Engineer: The site on this DUF4468 domain-containing protein, from Thermodesulfobacteriota, mixes tryptophans, an arginine and exposed loop backbone. How can a helical minibinder cover the greasy surfaces while satisfying the polar groups?

Target: MRKNMNVLLAITFFLISGCAVTKQAPVVPPEELTLQEVHEIALSKDAIFARSLEWMARTFVDSTQAIELRDKENGKIIGKGMTEFYNGEMPTPCRFTIMIEAKDNKYRVTYSNFTGMWGAARNLPRPLWHAGHIEQVKAKLRKLDATLYAYLSEEKNRKDW

Starting binder: SEEAAMQLMMEMIMNMFKEAEQFIEELENTDDPEEKKKIIKKYGKSFVSEMSELSEFIKENFG

Predicted complex (target, then binder):
């Protein structure tokens, strides 16, 4: 067993070396691992930024989620979140990056870097490739995206405070 | 591309070996027979899921 394992590892190493000739193309195009939405809303850039930051603070409360950048001057927020998909019956965590870019009367949200957290200990990250898993993740992110829009719309109605 | 598919397939296989090592380590660090059963069940589910994914990957990208 261990001698056969060493030979197998040597063969695997050769194959990896041969496959890594100059550059590695992704299995799926990067745009398939990205969901981007542009929304119009009657709010100033600063209001969108401040309220989106509030929304993230309310929504991303788990230790696996974080706000990584708050750039008020450019109206940009970057964070990391966690969602899930099912591989068969097995729920599998999926990490993503969220970027919110605010301007007067509109904002753009980009969800990217869909990374499955594989293994029984959920510690073997790799990008998604399966179209069904990607669509499950995007469906959950579209629901999340709608909650941001709803939050911003509700805050508009509370300007008197 | 075939090169990207080969690399991802090898990463899947390498991750299965890493997980097998984690499985052995968890078993060796556990004396309670009931906890051993839970570990075996947890990793068994994970391996079956990963074998199924690898099989589908091969069919979609090399079949």
């Amino acid at each position: 067993m261990r001698k056969n394992m060493n030979v197998l590892l040597a063969i695997t190493f050769f194959l990896i070396s041969g496959c890594a000739v100059t550059k590695q193309a992704p299995v799926v195009p990067p745009e398939e691992l990205t969901l981007q939405e542009v929304h119009e809303i009657a709010l100033s850039k600063d209001a969108i930024f401040a309220r989106s930051l509030e929304w993230m603070a309310r929504t991303f409360v788990d230790s696996t989620q974080a706000i990584e950048l708050r750039d008020k001057e450019n109206g940009k927020i970057i964070g990391k979140g966690m969602t899930e998909f099912y591989n068969g019956e097995m729920p599998t965590p999926c990490r993503f990056t969220i970027m919110i870019e605010a301007k007067d009367n509109k904002y753009r949200v980009t969800y990217s870097n869909f990374t499955g957290m594989w293994g029984a200990a959920r510690n073997l990250p790799r990008p998604l490739w399966h179209a069904g898993h990607i669509e499950q993740v995007k469906a959950k992110l579209r629901k999340l995206d709608a909650t941001l829009y709803a939050y911003l719309s509700e805050e508009k109605n509370r300007k008197d405070w | 591309s075939e090169e990207a598919a080969m690399q991802l397939m090898m990463e899947m296989i390498m991750n299965m070996f890493k997980e097998a090592e984690q499985f052995i380590e968890e078993l060796e660090n556990t004396d309670d027979p009931e906890e051993k059963k839970k570990i075996i069940k947890k990793y068994g589910k994970s391996f079956v899921s990963e074998m199924s994914e690898l099989s589908e990957f091969i069919k979609e990208n090399f079949g």

Analyst: All structures and binding effects here are computed, with nothing measured. Each variant is compared with the working design, the best so far.

Engineer: On the binder's second helix, S46 hydrogen-bonds to target A120's backbone. E53 lies against target W118 and W129, hydrogen-bonds to W129 and salt-bridges R126. What does S46L+E53M do to affinity?

Analyst: Predicted affinity falls sharply, and no reliable pose emerges. Losing both polar anchors may be responsible, though their shares are unknown.

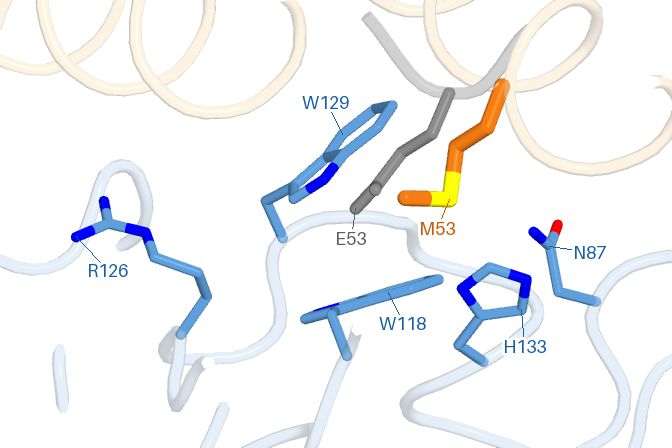
E53M near target W118, R126 and W129, with the old side chain gray, the new orange and target residues blue. In every panel, a dashed line is a polar contact in that particular model; the text goes by what most predictions agree on, which may be fewer bonds.

Engineer: Binder S49 hydrogen-bonds to target N87 and touches M90. Does S49M+E53H hurt binding?

Analyst: Yes, it is predicted to. M49 only grazes N87 and G88, while H53 keeps both tryptophans but lacks the salt bridge. Either polar loss could matter.

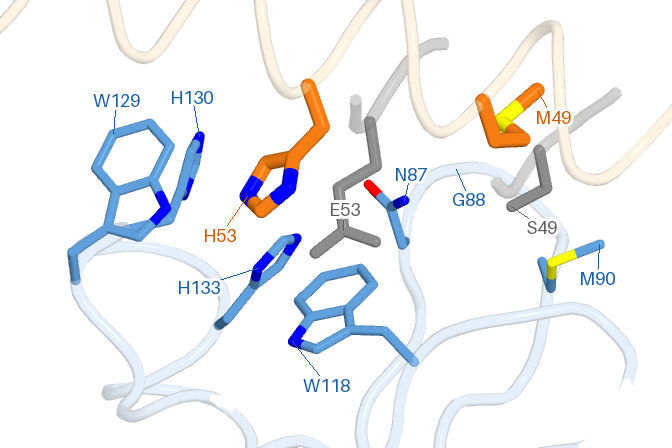
E53H and S49M near target N87, M90, W118 and W129.

Engineer: S1, at the binder's tip, brushes target A25. Should I expect S1P to boost binding?

Analyst: No, expect no change. Proline makes no lasting contact, and serine had little to lose.

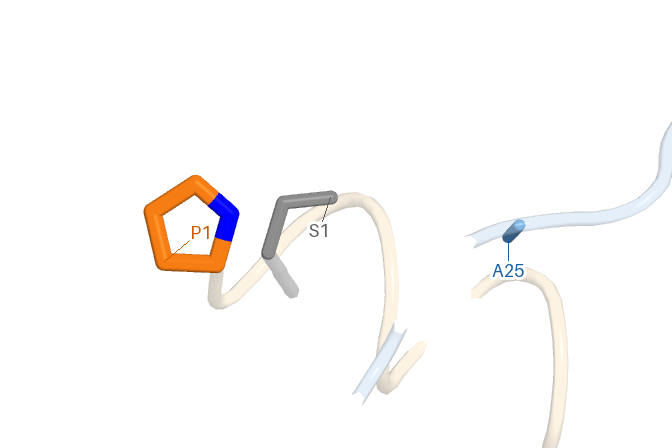
S1P near target A25.

Engineer: L8, on the first helix, rests against target V27 and W129. How would L8Y+S49Q change engagement?

Analyst: It strengthens modelled engagement, so both substitutions enter the working design. Y8 keeps those contacts and adds hydrogen bonds to target R126 and P127's backbone, while Q49 retains only M90. Tyrosine's ring and hydroxyl plausibly suit this mixed surface, but neither substitution appears alone.

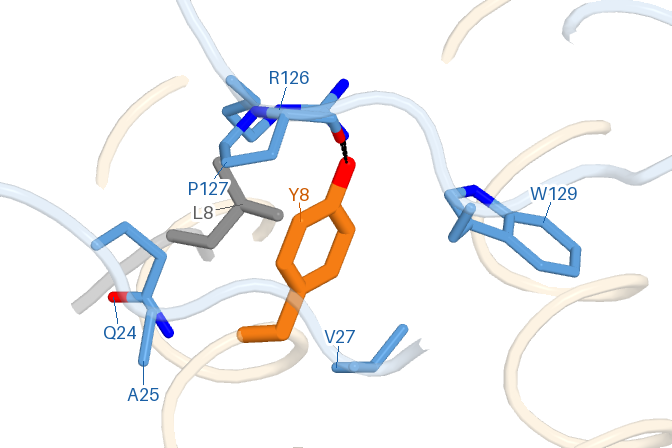
L8Y among target V27, R126, P127 and W129.

Engineer: Binder A4 now skims target P26 and V27. What does A4Y do to affinity?

Analyst: Predicted affinity holds steady. The ring settles against target A25, apparently too peripheral a contact to matter.

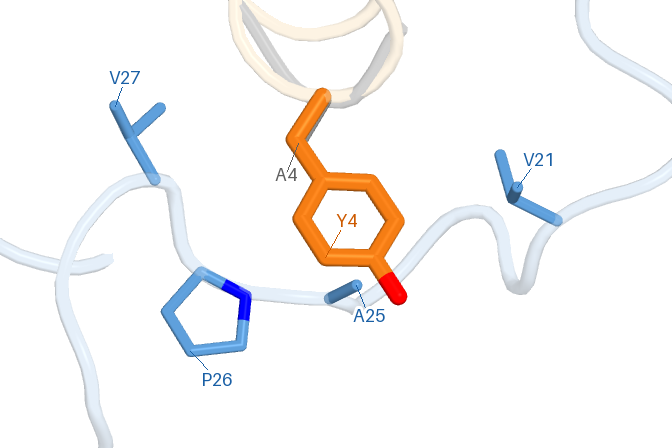
A4Y near target A25, P26 and V27, with the old binder laid onto the new pose.

Engineer: Binder Q7 just reaches target Q24. Does Q7E hurt binding?

Analyst: No, computed binding is essentially unchanged. Glutamate's contact is equally faint, with no partner for its charge.

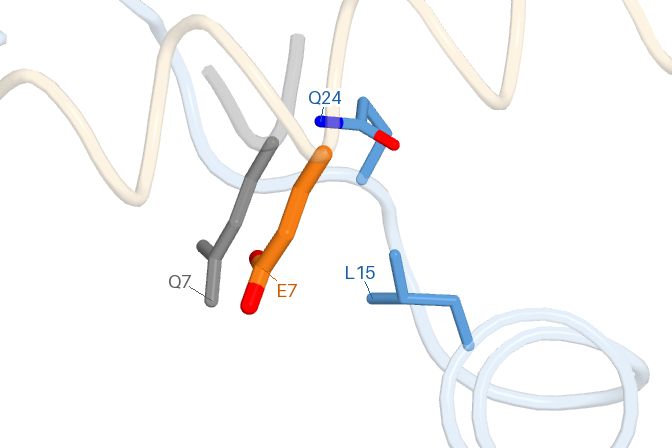
Q7E near target Q24.

Engineer: Binder E56 leans on target W129. Should I expect E56D to boost binding?

Analyst: No, expect much the same. The shorter acid still reaches W129, so the extra length seems dispensable.

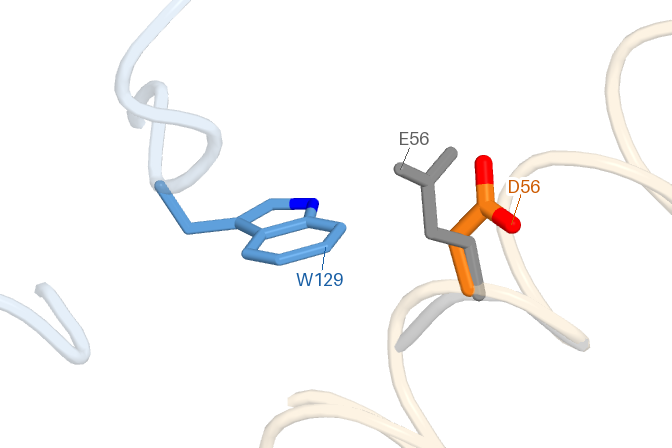
E56D beside target W129, with the old binder laid onto the new pose.

Engineer: Binder E11 and E53 both contact target R126. How would E11P+E53M change engagement?

Analyst: It weakens predicted engagement. The pose shifts, P11 meets target Q24, and M53 spreads over the tryptophans and their neighbours without its polar bonds. Proline may also distort the helix, so the cause is unresolved.

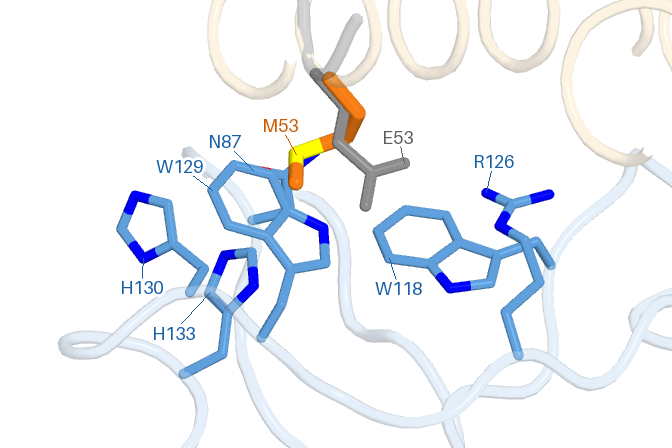
E53M among target N87, W118, W129, H130 and H133.

Engineer: Binder F57 covers target V27 and W129. What does E53A+F57Y do to affinity?

Analyst: It lowers predicted affinity. Y57 keeps both contacts, but A53 retains only W118, and binder Y8 loses its bond to R126. Removing the acid is the likelier cause.

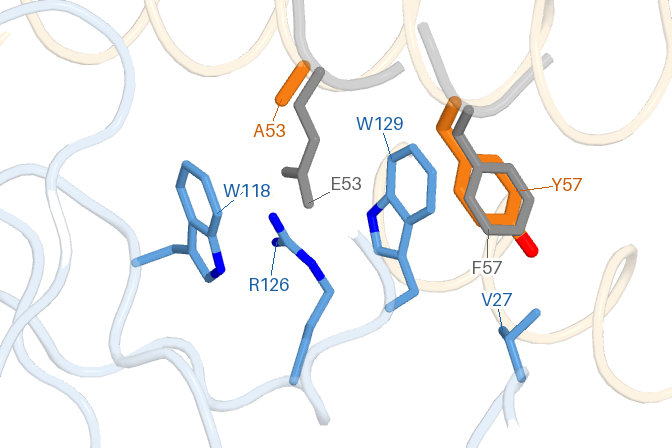
E53A and F57Y near target V27, W118, R126 and W129.

Engineer: Binder M12 sits against target R126. Does M12F hurt binding?

Analyst: Yes, severely in the prediction. F12 still touches R126, but that arginine loses its bonds to binder Y8 and E53. A rigid ring probably crowds a spot where flexible methionine fits.

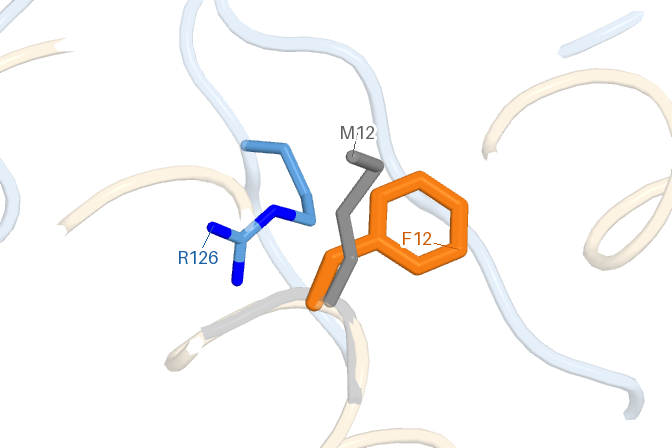
M12F beside target R126, with the old binder laid onto the new pose.

Engineer: Binder N15 touches target L124, and E11 touches R126. Should I expect E11Q+N15D to boost binding?

Analyst: Yes, a boost is predicted, and both are carried forward. Q11 touches Q24 and R126, while D15 keeps L124 and salt-bridges R126. Binder E50 also pairs with that arginine, as Y8 and E53 lose their bonds to it. Better placement of negative charge may explain the pair's gain.

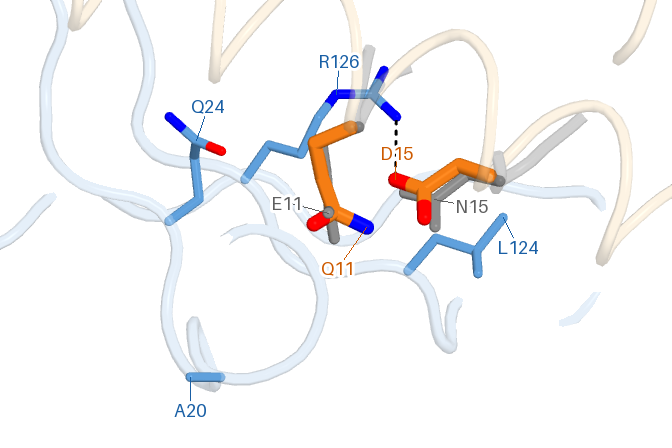
E11Q and N15D near target Q24, L124 and R126.

Engineer: That leaves E53 against both target tryptophans, hydrogen-bonded to W129. How would E53D change engagement?

Analyst: It strengthens computed engagement and joins the working design. D53 leaves the tryptophans to hydrogen-bond with target N87. Binder Y8 regains its bond to R126, while E50 loses its salt bridge. The shorter acid seems to fit this polar network better.

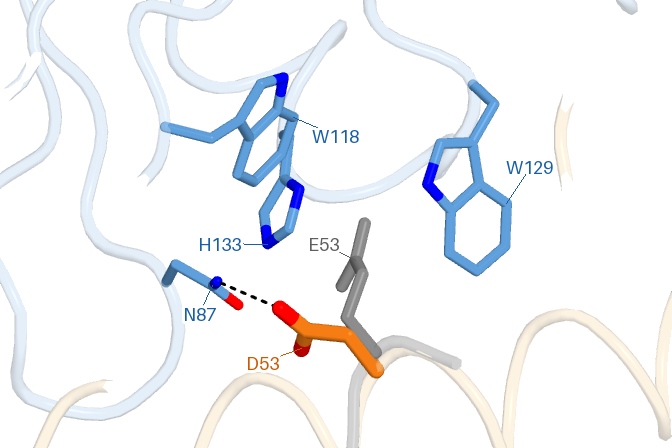
E53D near target N87, W118 and W129.

Engineer: A4 grazes target Q24, P26 and V27, and binder E60 rests on W129. What does A4H+E60S do to affinity?

Analyst: Nothing meaningful is predicted. H4 touches A25 and hydrogen-bonds to P26's backbone, and S60 still meets W129. Y8's bond to R126 disappears, so gains and losses may cancel.

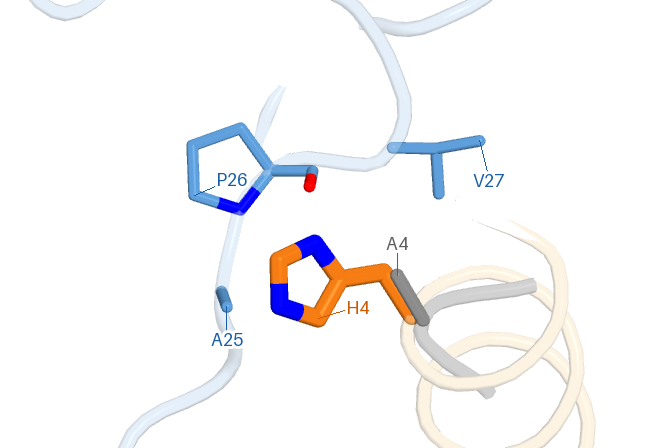
A4H near target A25, P26 and V27.

Engineer: Binder E50 now only brushes target G119. Does E50P hurt binding?

Analyst: Yes, modelled binding declines. P50 has no stable contact, but so small a loss explains little. Proline lacks the amide hydrogen a helix needs and probably disturbs this one.

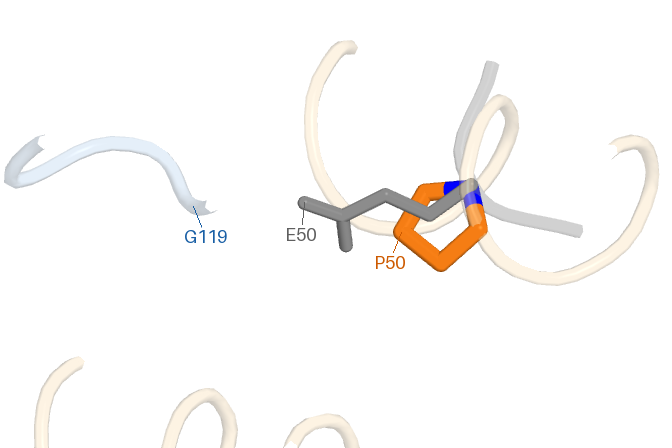
E50P near target G119.

Engineer: Q7 still skims target Q24. Should I expect Q7L to boost binding?

Analyst: No, expect no change. Leucine finds no steady partner, again suggesting a position outside the interface proper.

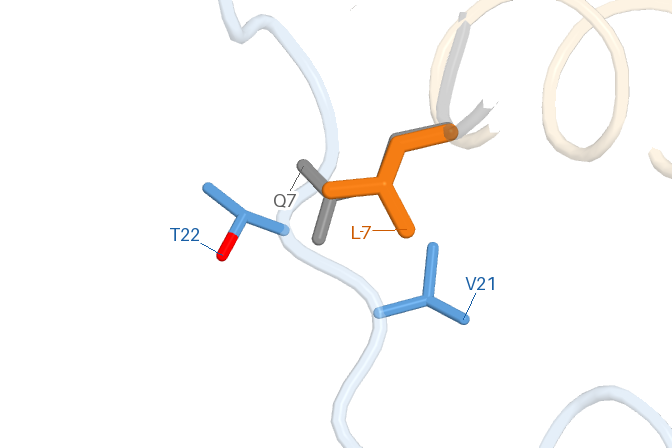
Q7L near target V21 and T22, with the old binder laid onto the new pose.

Engineer: Binder Q22 lightly touches target A121, N123 and L124, and D53 bonds to N87. How would Q22L+D53N change engagement?

Analyst: It weakens predicted engagement. L22 stays marginal and N53 keeps the bond, but binder Y8 loses its R126 bond and Q49 leaves M90. Charge at 53 may matter, though leucine could contribute.

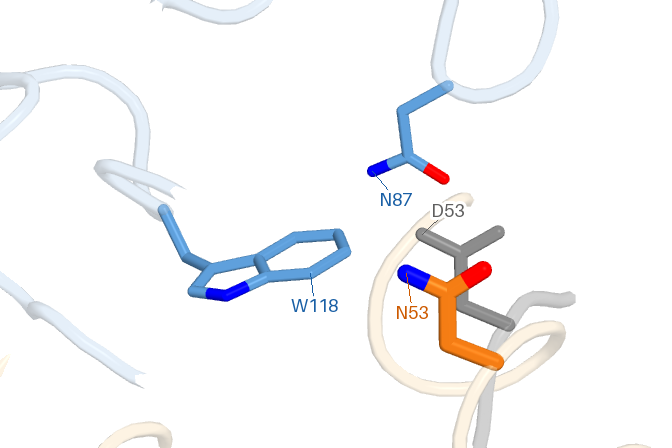
D53N near target N87 and W118.

Engineer: Q49 now hydrogen-bonds to target N87 and touches M90, while binder N61 grazes W129. What does Q49P+N61P do to affinity?

Analyst: Predicted affinity drops steeply, leaving no trustworthy pose. Two prolines plausibly disrupt the second helix.

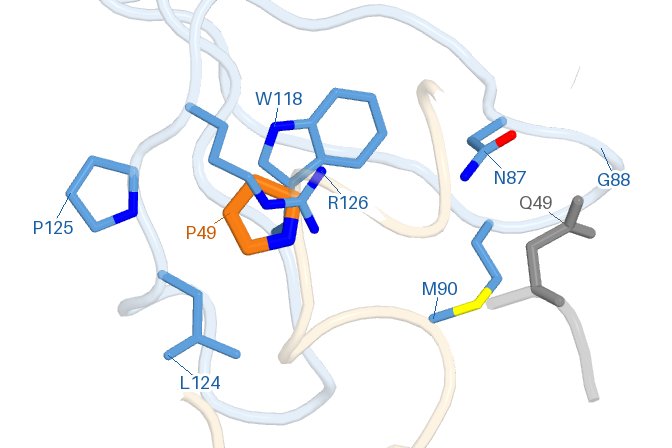
Q49P near target N87, M90 and W118, with the variant laid onto the earlier design's pose.

Engineer: Does Q49P alone, at that same N87 and M90 contact, hurt binding?

Analyst: Yes, though the predicted loss is smaller, suggesting N61P added harm. P49 touches M90 and bonds to N87 through its backbone, but binder S46, D53 and Y8 lose their hydrogen bonds to A120, N87 and R126. A new D53 salt bridge to R126 evidently cannot compensate.

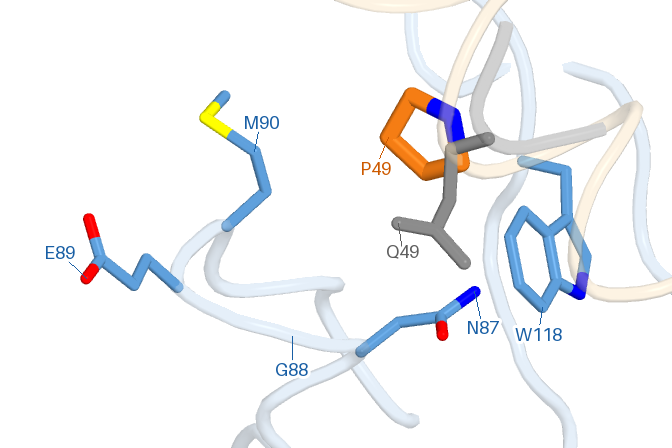
Q49P near target N87, G88 and M90.

Engineer: Binder E19 touches target G119 and hydrogen-bonds to A120's backbone. Should I expect E19D to boost binding?

Analyst: No, expect similar binding. D19 keeps both contacts and adds L124, so either acid appears to serve.

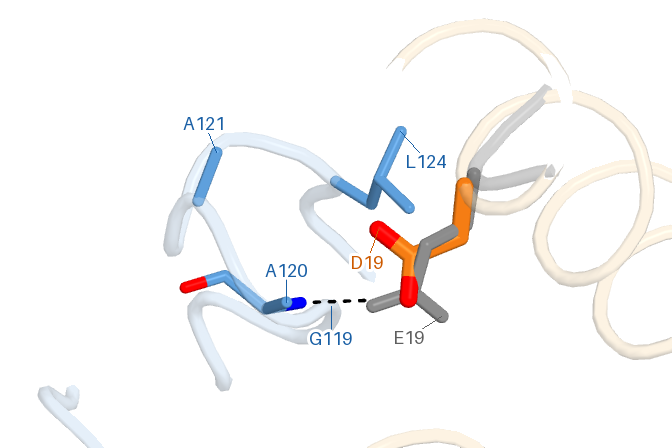
E19D near target G119, A120 and L124.

Engineer: Which design comes out best?

Analyst: The one carrying L8Y+E11Q+N15D+S49Q+E53D, predicted to bind far better than the start, with a confidently modelled interface.

Final binder: SEEAAMQYMMQMIMDMFKEAEQFIEELENTDDPEEKKKIIKKYGKSFVQEMSDLSEFIKENFG

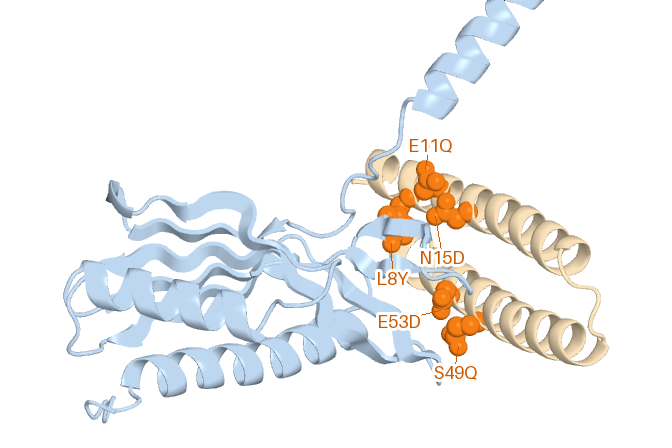
The final complex, with the target pale blue, the binder pale orange and side chains differing from the start as orange spheres.

Engineer: What does this target want from a binder?

Analyst: The predictions favor surrounding target R126 with a tyrosine at binder position 8, glutamine at 11, flexible methionine at 12 and aspartate at 15, although the gains there come from paired substitutions. Y8 and F57 give aromatic cover to target V27 and W129. Target N87 takes hydrogen bonds from Q49 and D53, and the short acid at 53 is the only gain isolated to one substitution. Target A120's backbone is met by S46 and either acid at 19.

Binder positions 1, 4, 7, 56 and 60 tolerate the changes tried, with no predicted gain. The predictions argue against phenylalanine at 12 and proline within the contacting helices. Every variant without an acid at 53 also fares worse, though each carries a second substitution.